# Side chains at the interface of a minibinder and an ArsC family reductase

The target was an ArsC family reductase from a Gammaproteobacteria bacterium.

Target sequence: MLTIYGIPNCDTCRKARKWLEQNSVQHQFHDVRVDGLDIETLTRWADRSDWKELLNTRSLTWRKIPQADREDIAMGSAISLMLMQPTLIKRPILECEEFIAIGFTPEQYEKLIG

Starting binder sequence: GAVEYAFREIRKLRDRRVRRLFERYLRRLDRLIRAGDYAEFLRVFFRFVERMNRLLASAPDDDVDLVRDLMMALYFEVMRRRRAQ

Structure prediction before any mutation:
């Protein structure tokens, strides 16, 4: 089962969901703000990818963190931050047994699914 | 510090479940930070974050914002204290 994690109001998440619908790809949507995330899910994502790629370093939440606290951040700290503030997670995340994808472009999804 | 600040700020929380859970954990966290047991503080804190996130799914937006701000403050206070040791 393919799961797409994100926020309904996110433009990129909406585009990803539309692509999946248009290509008849069965999937479920997980709203990370409303439905939450647990440490097991975040740890799995970090293990299946480069955890640094999960971090949305362009977010205002990230930029408010003092540079000393961000500069040498470890994986455990990054997971803790993402658990406390889901907006620090890049979105969407597309996951199934075979792969994990961070972000969305039609080209990326076509390669993984098409 | 961040624990004393959090004790004052949680009185602003509208949702009683959110306020009670936060208050209960803050008492444990206060004891741990005073004892300098930052490893146990972080273990307890992560359990608190996971439980709180489930309550926040149905909490007022202002409560969600405040709780998440306080979580960040508590986390970085302990991280700063660990580095100073």
């Amino acid at each position: 089962m393919l799961t797409i994690y994100g926020i309904p109001n996110c433009d990129t998440c909406r585009k990803a969901r539309k692509w999946l619908e248009q290509n008849s790809v069965q999937h479920q949507f997980h709203d990370v703000r409303v439905d939450g995330l647990d440490i097991e899910t975040l740890t799995r994502w970090a293990d299946r990818s480069d955890w640094k790629e999960l971090l949305n370093t362009r977010s205002l939440t990230w930029r408010k963190i003092p540079q000393a606290d961000r500069e040498d951040i470890a994986m455990g700290s990054a997971i803790s931050l993402m658990l406390m503030q889901p907006t620090l997670i890049k979105r969407p995340i597309l996951e199934c047994e075979e792969f994990i994808a961070i972000g969305f472009t039609p080209e990326q999804y076509e390669k993984l699914i098409g | 510090g961040a624990v004393e600040y959090a004790f004052r700020e949680i009185r602003k929380l509208r949702d009683r479940r959110v306020r009670r859970l936060f208050e209960r954990y803050l008492r444990r966290l206060d004891r741990l930070i005073r004892a300098g047991d930052y490893a146990e503080f972080l273990r307890v804190f992560f359990r608190f974050v996971e439980r709180m996130n489930r309550l926040l799914a149905s909490a007022p937006d202002d409560d969600v914002d405040l709780v998440r701000d306080l979580m960040m403050a508590l986390y970085f206070e302990v991280m700063r204290r660990r580095r100073a040791q």

All structures and outcomes here were computed, and none rests on a binding measurement.

## Contacts around the target's S80, L83 and M84

Trial 1 made N53D on the binder's helix 3, where the asparagine hydrogen-bonded to the backbone of the target's L83. The mutation was a predicted loss for binding. The aspartate only grazed the target's L37 and L83, and the hydrogen bond was gone. Asparagine can donate a hydrogen bond to a backbone carbonyl and charged aspartate cannot, which probably explained the loss.

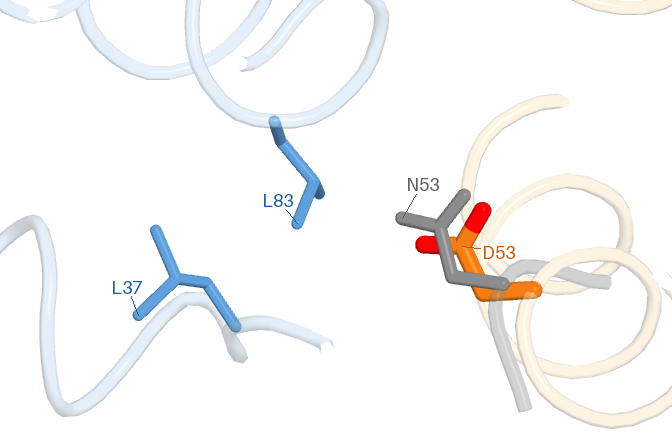
N53D beside the target's L37 and L83, with the old side chain gray, the new one orange and target residues blue, as in all the close-ups. The close-ups each come from a single predicted structure, whose polar contacts are dashed; the text goes by what most predictions agree on, which may be fewer bonds.

Trial 2 combined F46D on helix 3 with R68N on helix 4. The phenylalanine had rested on the target's S80, while the arginine hydrogen-bonded to the backbone of the target's M84 and lay against Q85 and P86. Predicted binding suffered, and the variant could not be placed reliably on the target. Either the new charge or the shortened side chain could have been responsible.

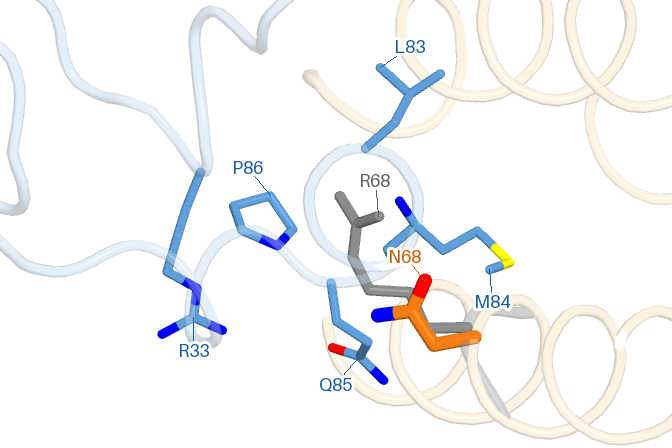
R68N, laid onto the earlier design's pose, with the target's R33, L83, M84, Q85 and P86.

Trial 3 paired F45V on helix 3 with R80H on helix 4. F45 had leaned on the target's M84, and R80 had only brushed the target's D69. The prediction flagged a large loss of affinity. No dependable pose emerged. Valine may have been too small to cover the methionine, although its effect could not be separated from that of R80H.

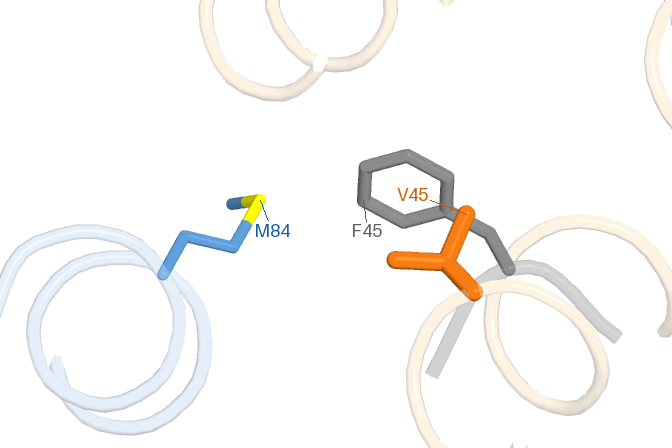
F45V next to the target's M84.

## The aromatic residues and R68

Trial 4 introduced Y75T and F76H on helix 4. The tyrosine had hydrogen-bonded to the target's S77 and covered S80, L81 and M84, while the phenylalanine sat against the target's I65, D69 and L81. The call for this pair was that predicted binding went sharply down. The binder's position became uncertain. Shrinking one side chain and making its neighbour more polar plausibly removed much of the hydrophobic contact.

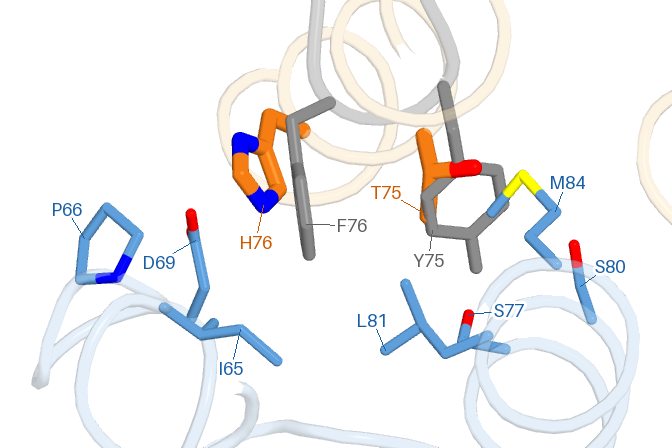
Y75T and F76H among the target's I65, P66, D69, S77, S80, L81 and M84.

Trial 5 made R68H alone, replacing the arginine that reached the target's M84 backbone, Q85 and P86. The R68H form was predicted to grip the target less tightly, and it had no trustworthy pose. Histidine is shorter, stiffer and usually neutral, so it probably could not follow the arginine's path along the target.

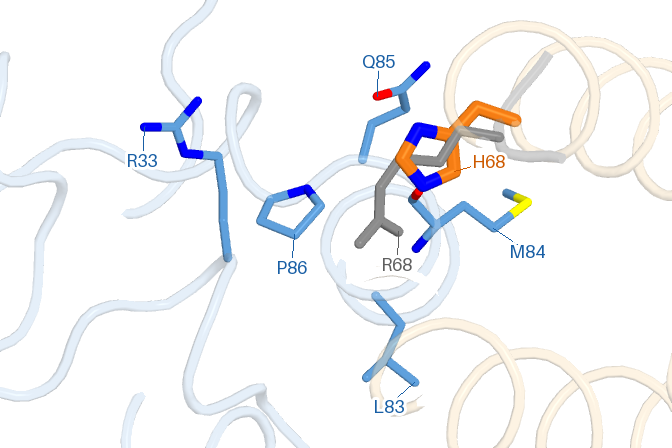
R68H near the target's R33, L83, M84, Q85 and P86.

Trial 6 combined V18I on helix 2 with F46L on helix 3. V18 had no lasting contact with the target, and F46 lay on the target's S80. The pair was a predicted gain for binding and became the running best. L46 still lay on S80 and I18 stayed clear of the target, so these contacts did not explain the gain, and neither mutation could claim it alone. Both were carried forward. In this design, the binder's R68 lay along the target's Q85 and P86, and its R80 formed a salt bridge with the target's D69.

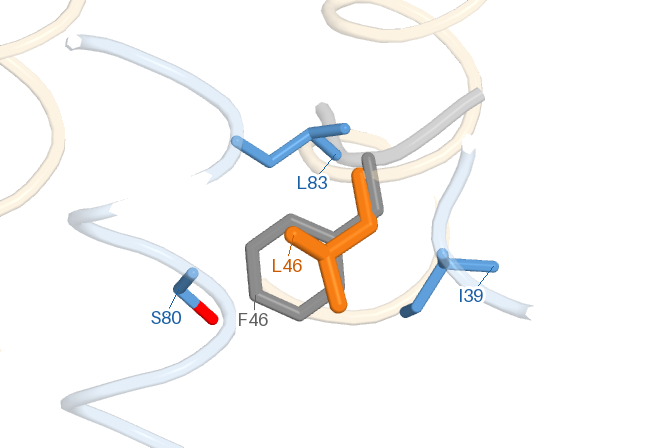
F46L with the target's I39, S80 and L83.

## Along helix 4

Trial 7 made R68Y, replacing the arginine that lay along the target's Q85 and P86. Predicted binding suffered badly relative to the new running best, and no reliable pose was found. Bulk alone seemed insufficient here. As with histidine, a rigid ring apparently could not stand in for a long, flexible, positively charged chain.

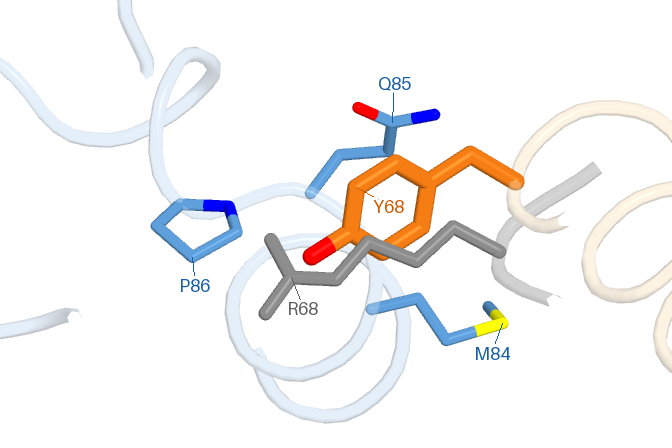
R68Y beside the target's M84, Q85 and P86.

Trial 8 made F76Q, removing the ring that rested on the target's I65, D69 and L81. The calculation flagged a steep drop in affinity. The glutamine touched the target's P66 instead. The binder's M72 also lost the target's I65, and R80 lost its salt bridge to the target's D69. A polar amide was probably a poor partner for isoleucine and leucine, and the ring may also have held its neighbours in place.

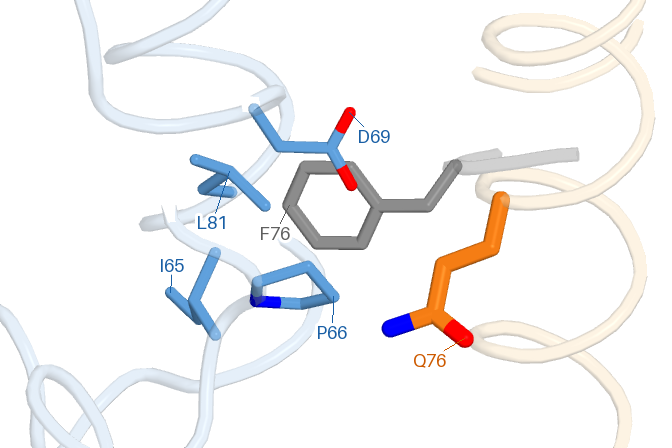
F76Q with the target's I65, P66, D69 and L81.

Trial 9 joined F76H to R80Y, changing both the ring on the target's I65, D69 and L81 and an arginine paired with that same D69. The computed call was that binding went far down. H76 touched the target's P66 and hydrogen-bonded to D69, while Y80 made no persistent contact. Further along the helix, R68 left the target's Q85 and P86, and M71 left M84. The new hydrogen bond apparently could not repay the lost packing and salt bridge, though each mutation's share was unknown.

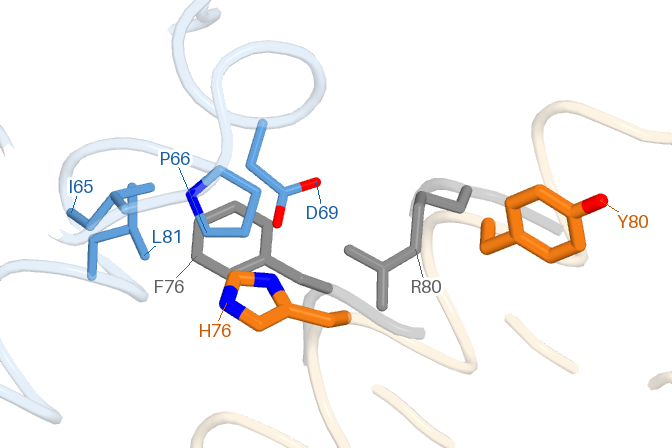
F76H and R80Y near the target's I65, P66, D69 and L81.

Trial 10 made R68N by itself, again replacing the arginine on the target's Q85 and P86. This form was predicted to hold the target far less tightly. The asparagine kept Q85 but no longer reached P86. Together with the histidine and tyrosine results, this suggested that the position needed arginine's flexible reach, its charge, or both.

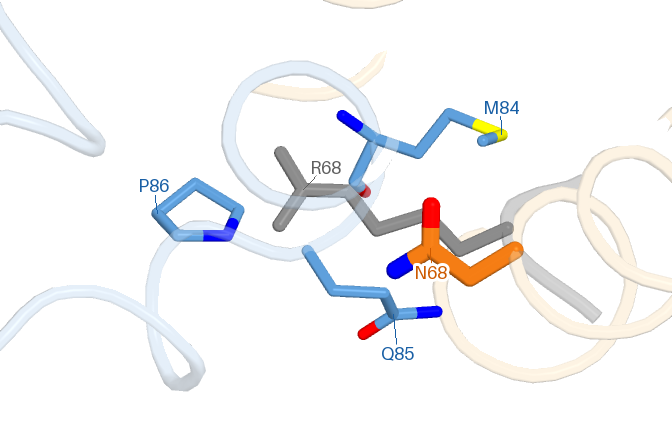
R68N with the target's M84, Q85 and P86.

Trial 11 combined M72S and Y75D. The methionine had nestled among the target's I65, L81, M84 and Q85, and the tyrosine had covered S80, L81 and M84 while hydrogen-bonding to S77. The pair was a large predicted loss for binding, with no convincing placement on the target. Small polar residues probably left the hydrophobic patch poorly covered, and burying an aspartate would have added the cost of stripping water from a charge.

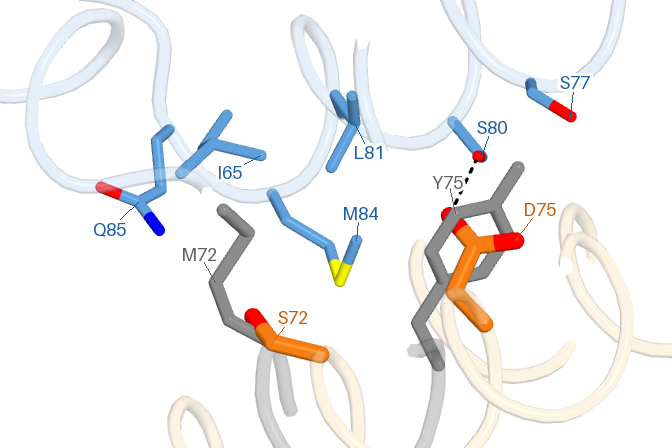
M72S and Y75D with the target's I65, S77, S80, L81, M84 and Q85.

## Around the target's M84 and D69

Trial 12 made F45K on helix 3, where the ring lay against the target's M84. Modelled binding suffered. The lysine hydrogen-bonded to the target's S80 instead, and the neighbouring L46 lost its contact with that serine. An exposed hydrogen bond competes with water, so it was probably worth less than the nonpolar contact it replaced.

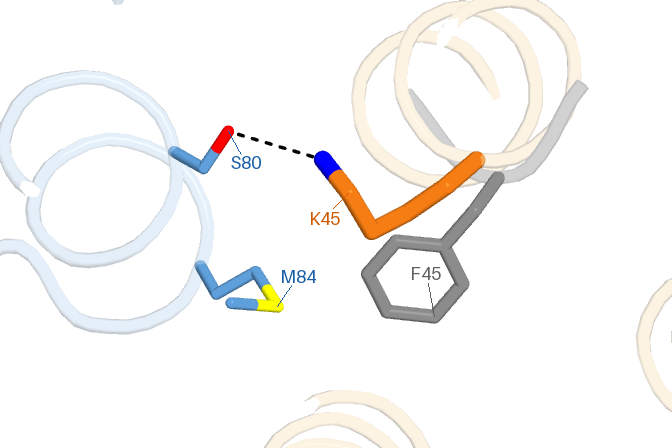
F45K beside the target's S80 and M84.

Trial 13 made F45R, replacing the same ring on the target's M84. The prediction flagged a major loss of affinity. Arginine also hydrogen-bonded to the target's S80, and the contacts of helix 4 shifted. R68 traded the target's P86 for M84, F76 picked up I73, and R83 gained a salt bridge to D72, but M72 lost M84 and Y75 lost S80. New contacts thus did not guarantee a better design. The valine, lysine and arginine variants were all consistent with a need for a large nonpolar side chain here.

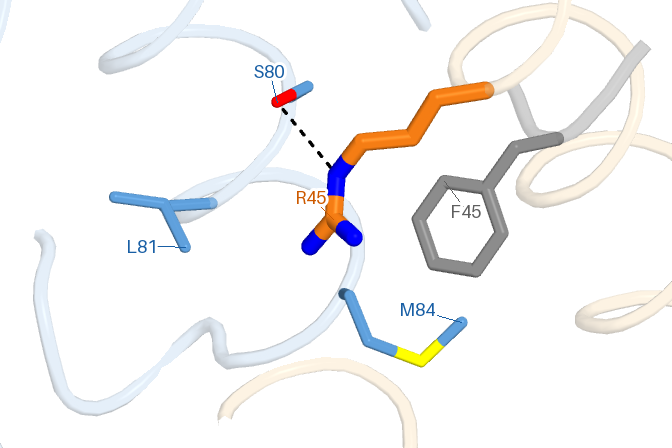
F45R with the target's S80, L81 and M84.

Trial 14 paired F76I with R83N on helix 4. F76 had covered the target's I65, D69 and L81, and R83 had formed a salt bridge with that D69. Predicted binding went steeply down, and the pose was left unresolved. Isoleucine kept the hydrophobic character but not the flat shape, while asparagine gave up the charge. Either change might have mattered.

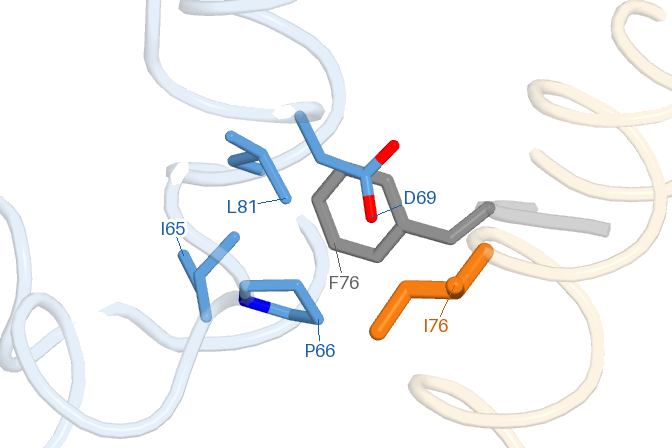
F76I among the target's I65, P66, D69 and L81.

Trial 15 made M71Y on helix 4, where the methionine touched the target's M84. The M71Y form was predicted to grip the target more tightly and became the running best, retaining V18I and F46L. The tyrosine stayed on M84, and the backbone of the binder's R68 gained a hydrogen bond to the target's Q85. Aromatic rings pack well against methionine, and the broader side chain may have settled this stretch of helix onto the target.

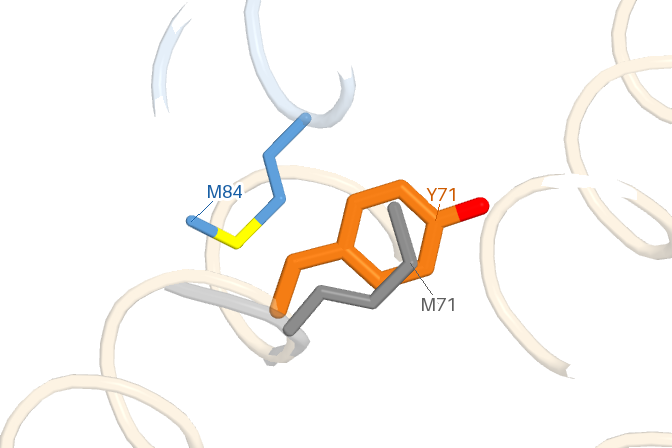
M71Y against the target's M84.

## The binder's acidic residues

Trial 16 made E50K on helix 3. The glutamate had hydrogen-bonded to the backbone of the target's I39 and pressed against D38, I39 and L83, despite sharing D38's negative charge. The mutation was a predicted loss for binding. The lysine only skimmed I39 and L83. The binder's R68 gained a hydrogen bond to the target's L83 backbone but lost the one to Q85, while L46 left S80 and M72 left M84. Lysine cannot accept a hydrogen bond from a backbone NH, and that interaction probably mattered more than relieving the charge repulsion.

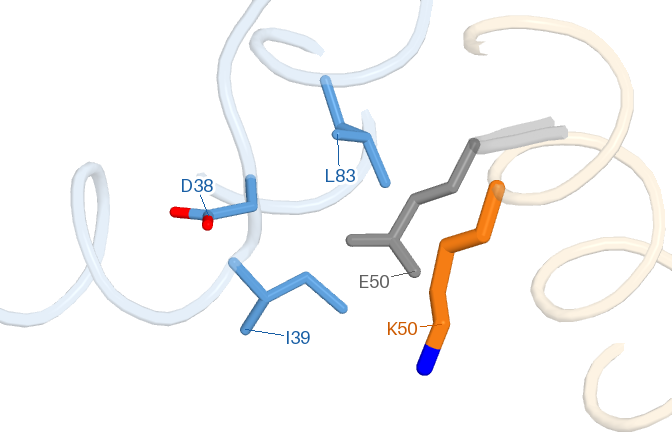
E50K with the target's D38, I39 and L83.

Trial 17 made D69E on the binder's helix 4, where the aspartate barely reached the target's Q85. Predicted binding was essentially unaffected, and the running best was kept. The glutamate made no consistent contact, as might be expected for a conservative change at the rim of an interface.

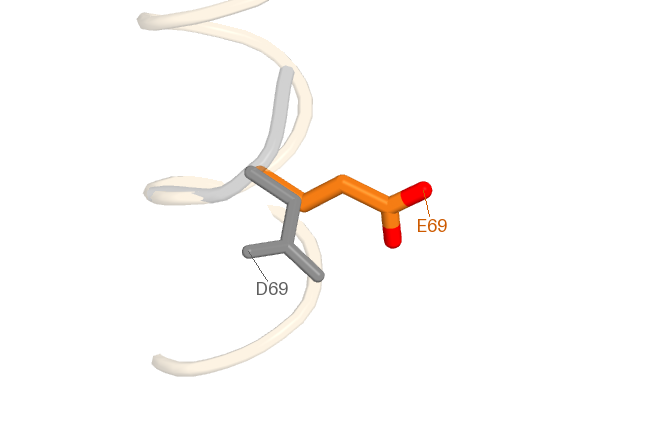
The binder's D69E, with no target residue near enough to be drawn.

## What this target wants from a binder

The best design overall came from trial 15 and carried V18I, F46L and M71Y. It was predicted to bind far better than the starting design, with a confidently modelled interface.

Final binder sequence: GAVEYAFREIRKLRDRRIRRLFERYLRRLDRLIRAGDYAEFLRVFLRFVERMNRLLASAPDDDVDLVRDLYMALYFEVMRRRRAQ

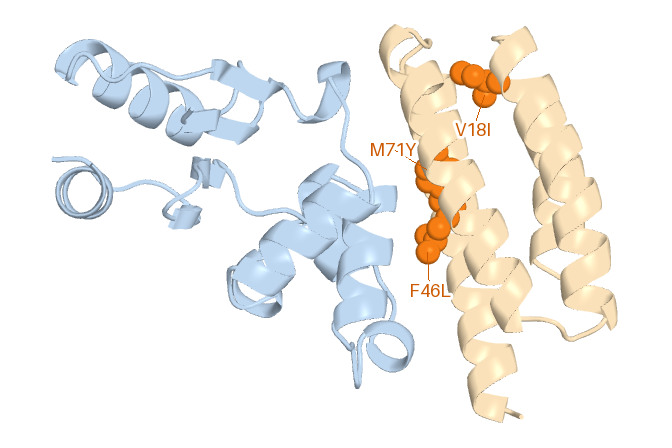
The final complex, with the target pale blue, the binder pale orange and the side chains that differ from the start shown as orange spheres.

The predictions favored large hydrophobic side chains over the target's I65, L81, L83 and M84. The binder's F45, V49, Y71, M72 and Y75 gathered around M84, with tyrosine preferred to methionine at position 71, while F76 covered I65 and L81. Leucine suited position 46, against the target's I39 and S80. Single mutations supported the importance of F45 and F76, whereas M72 and Y75 were changed only in pairs and V49 was never varied.

Around this core, the predictions favored specific polar partners: N53 for the backbone of the target's L83, E50 for the backbone of I39, and R68 along Q85 and P86. The binder's R80 and R83 both paired with the target's D69, although neither was tested alone.

The changes to avoid, on these predictions, were putting small or polar residues into the core, replacing R68 with a ring or a short amide, and giving up a hydrogen bond to the target's backbone, even for a seemingly better match of charges.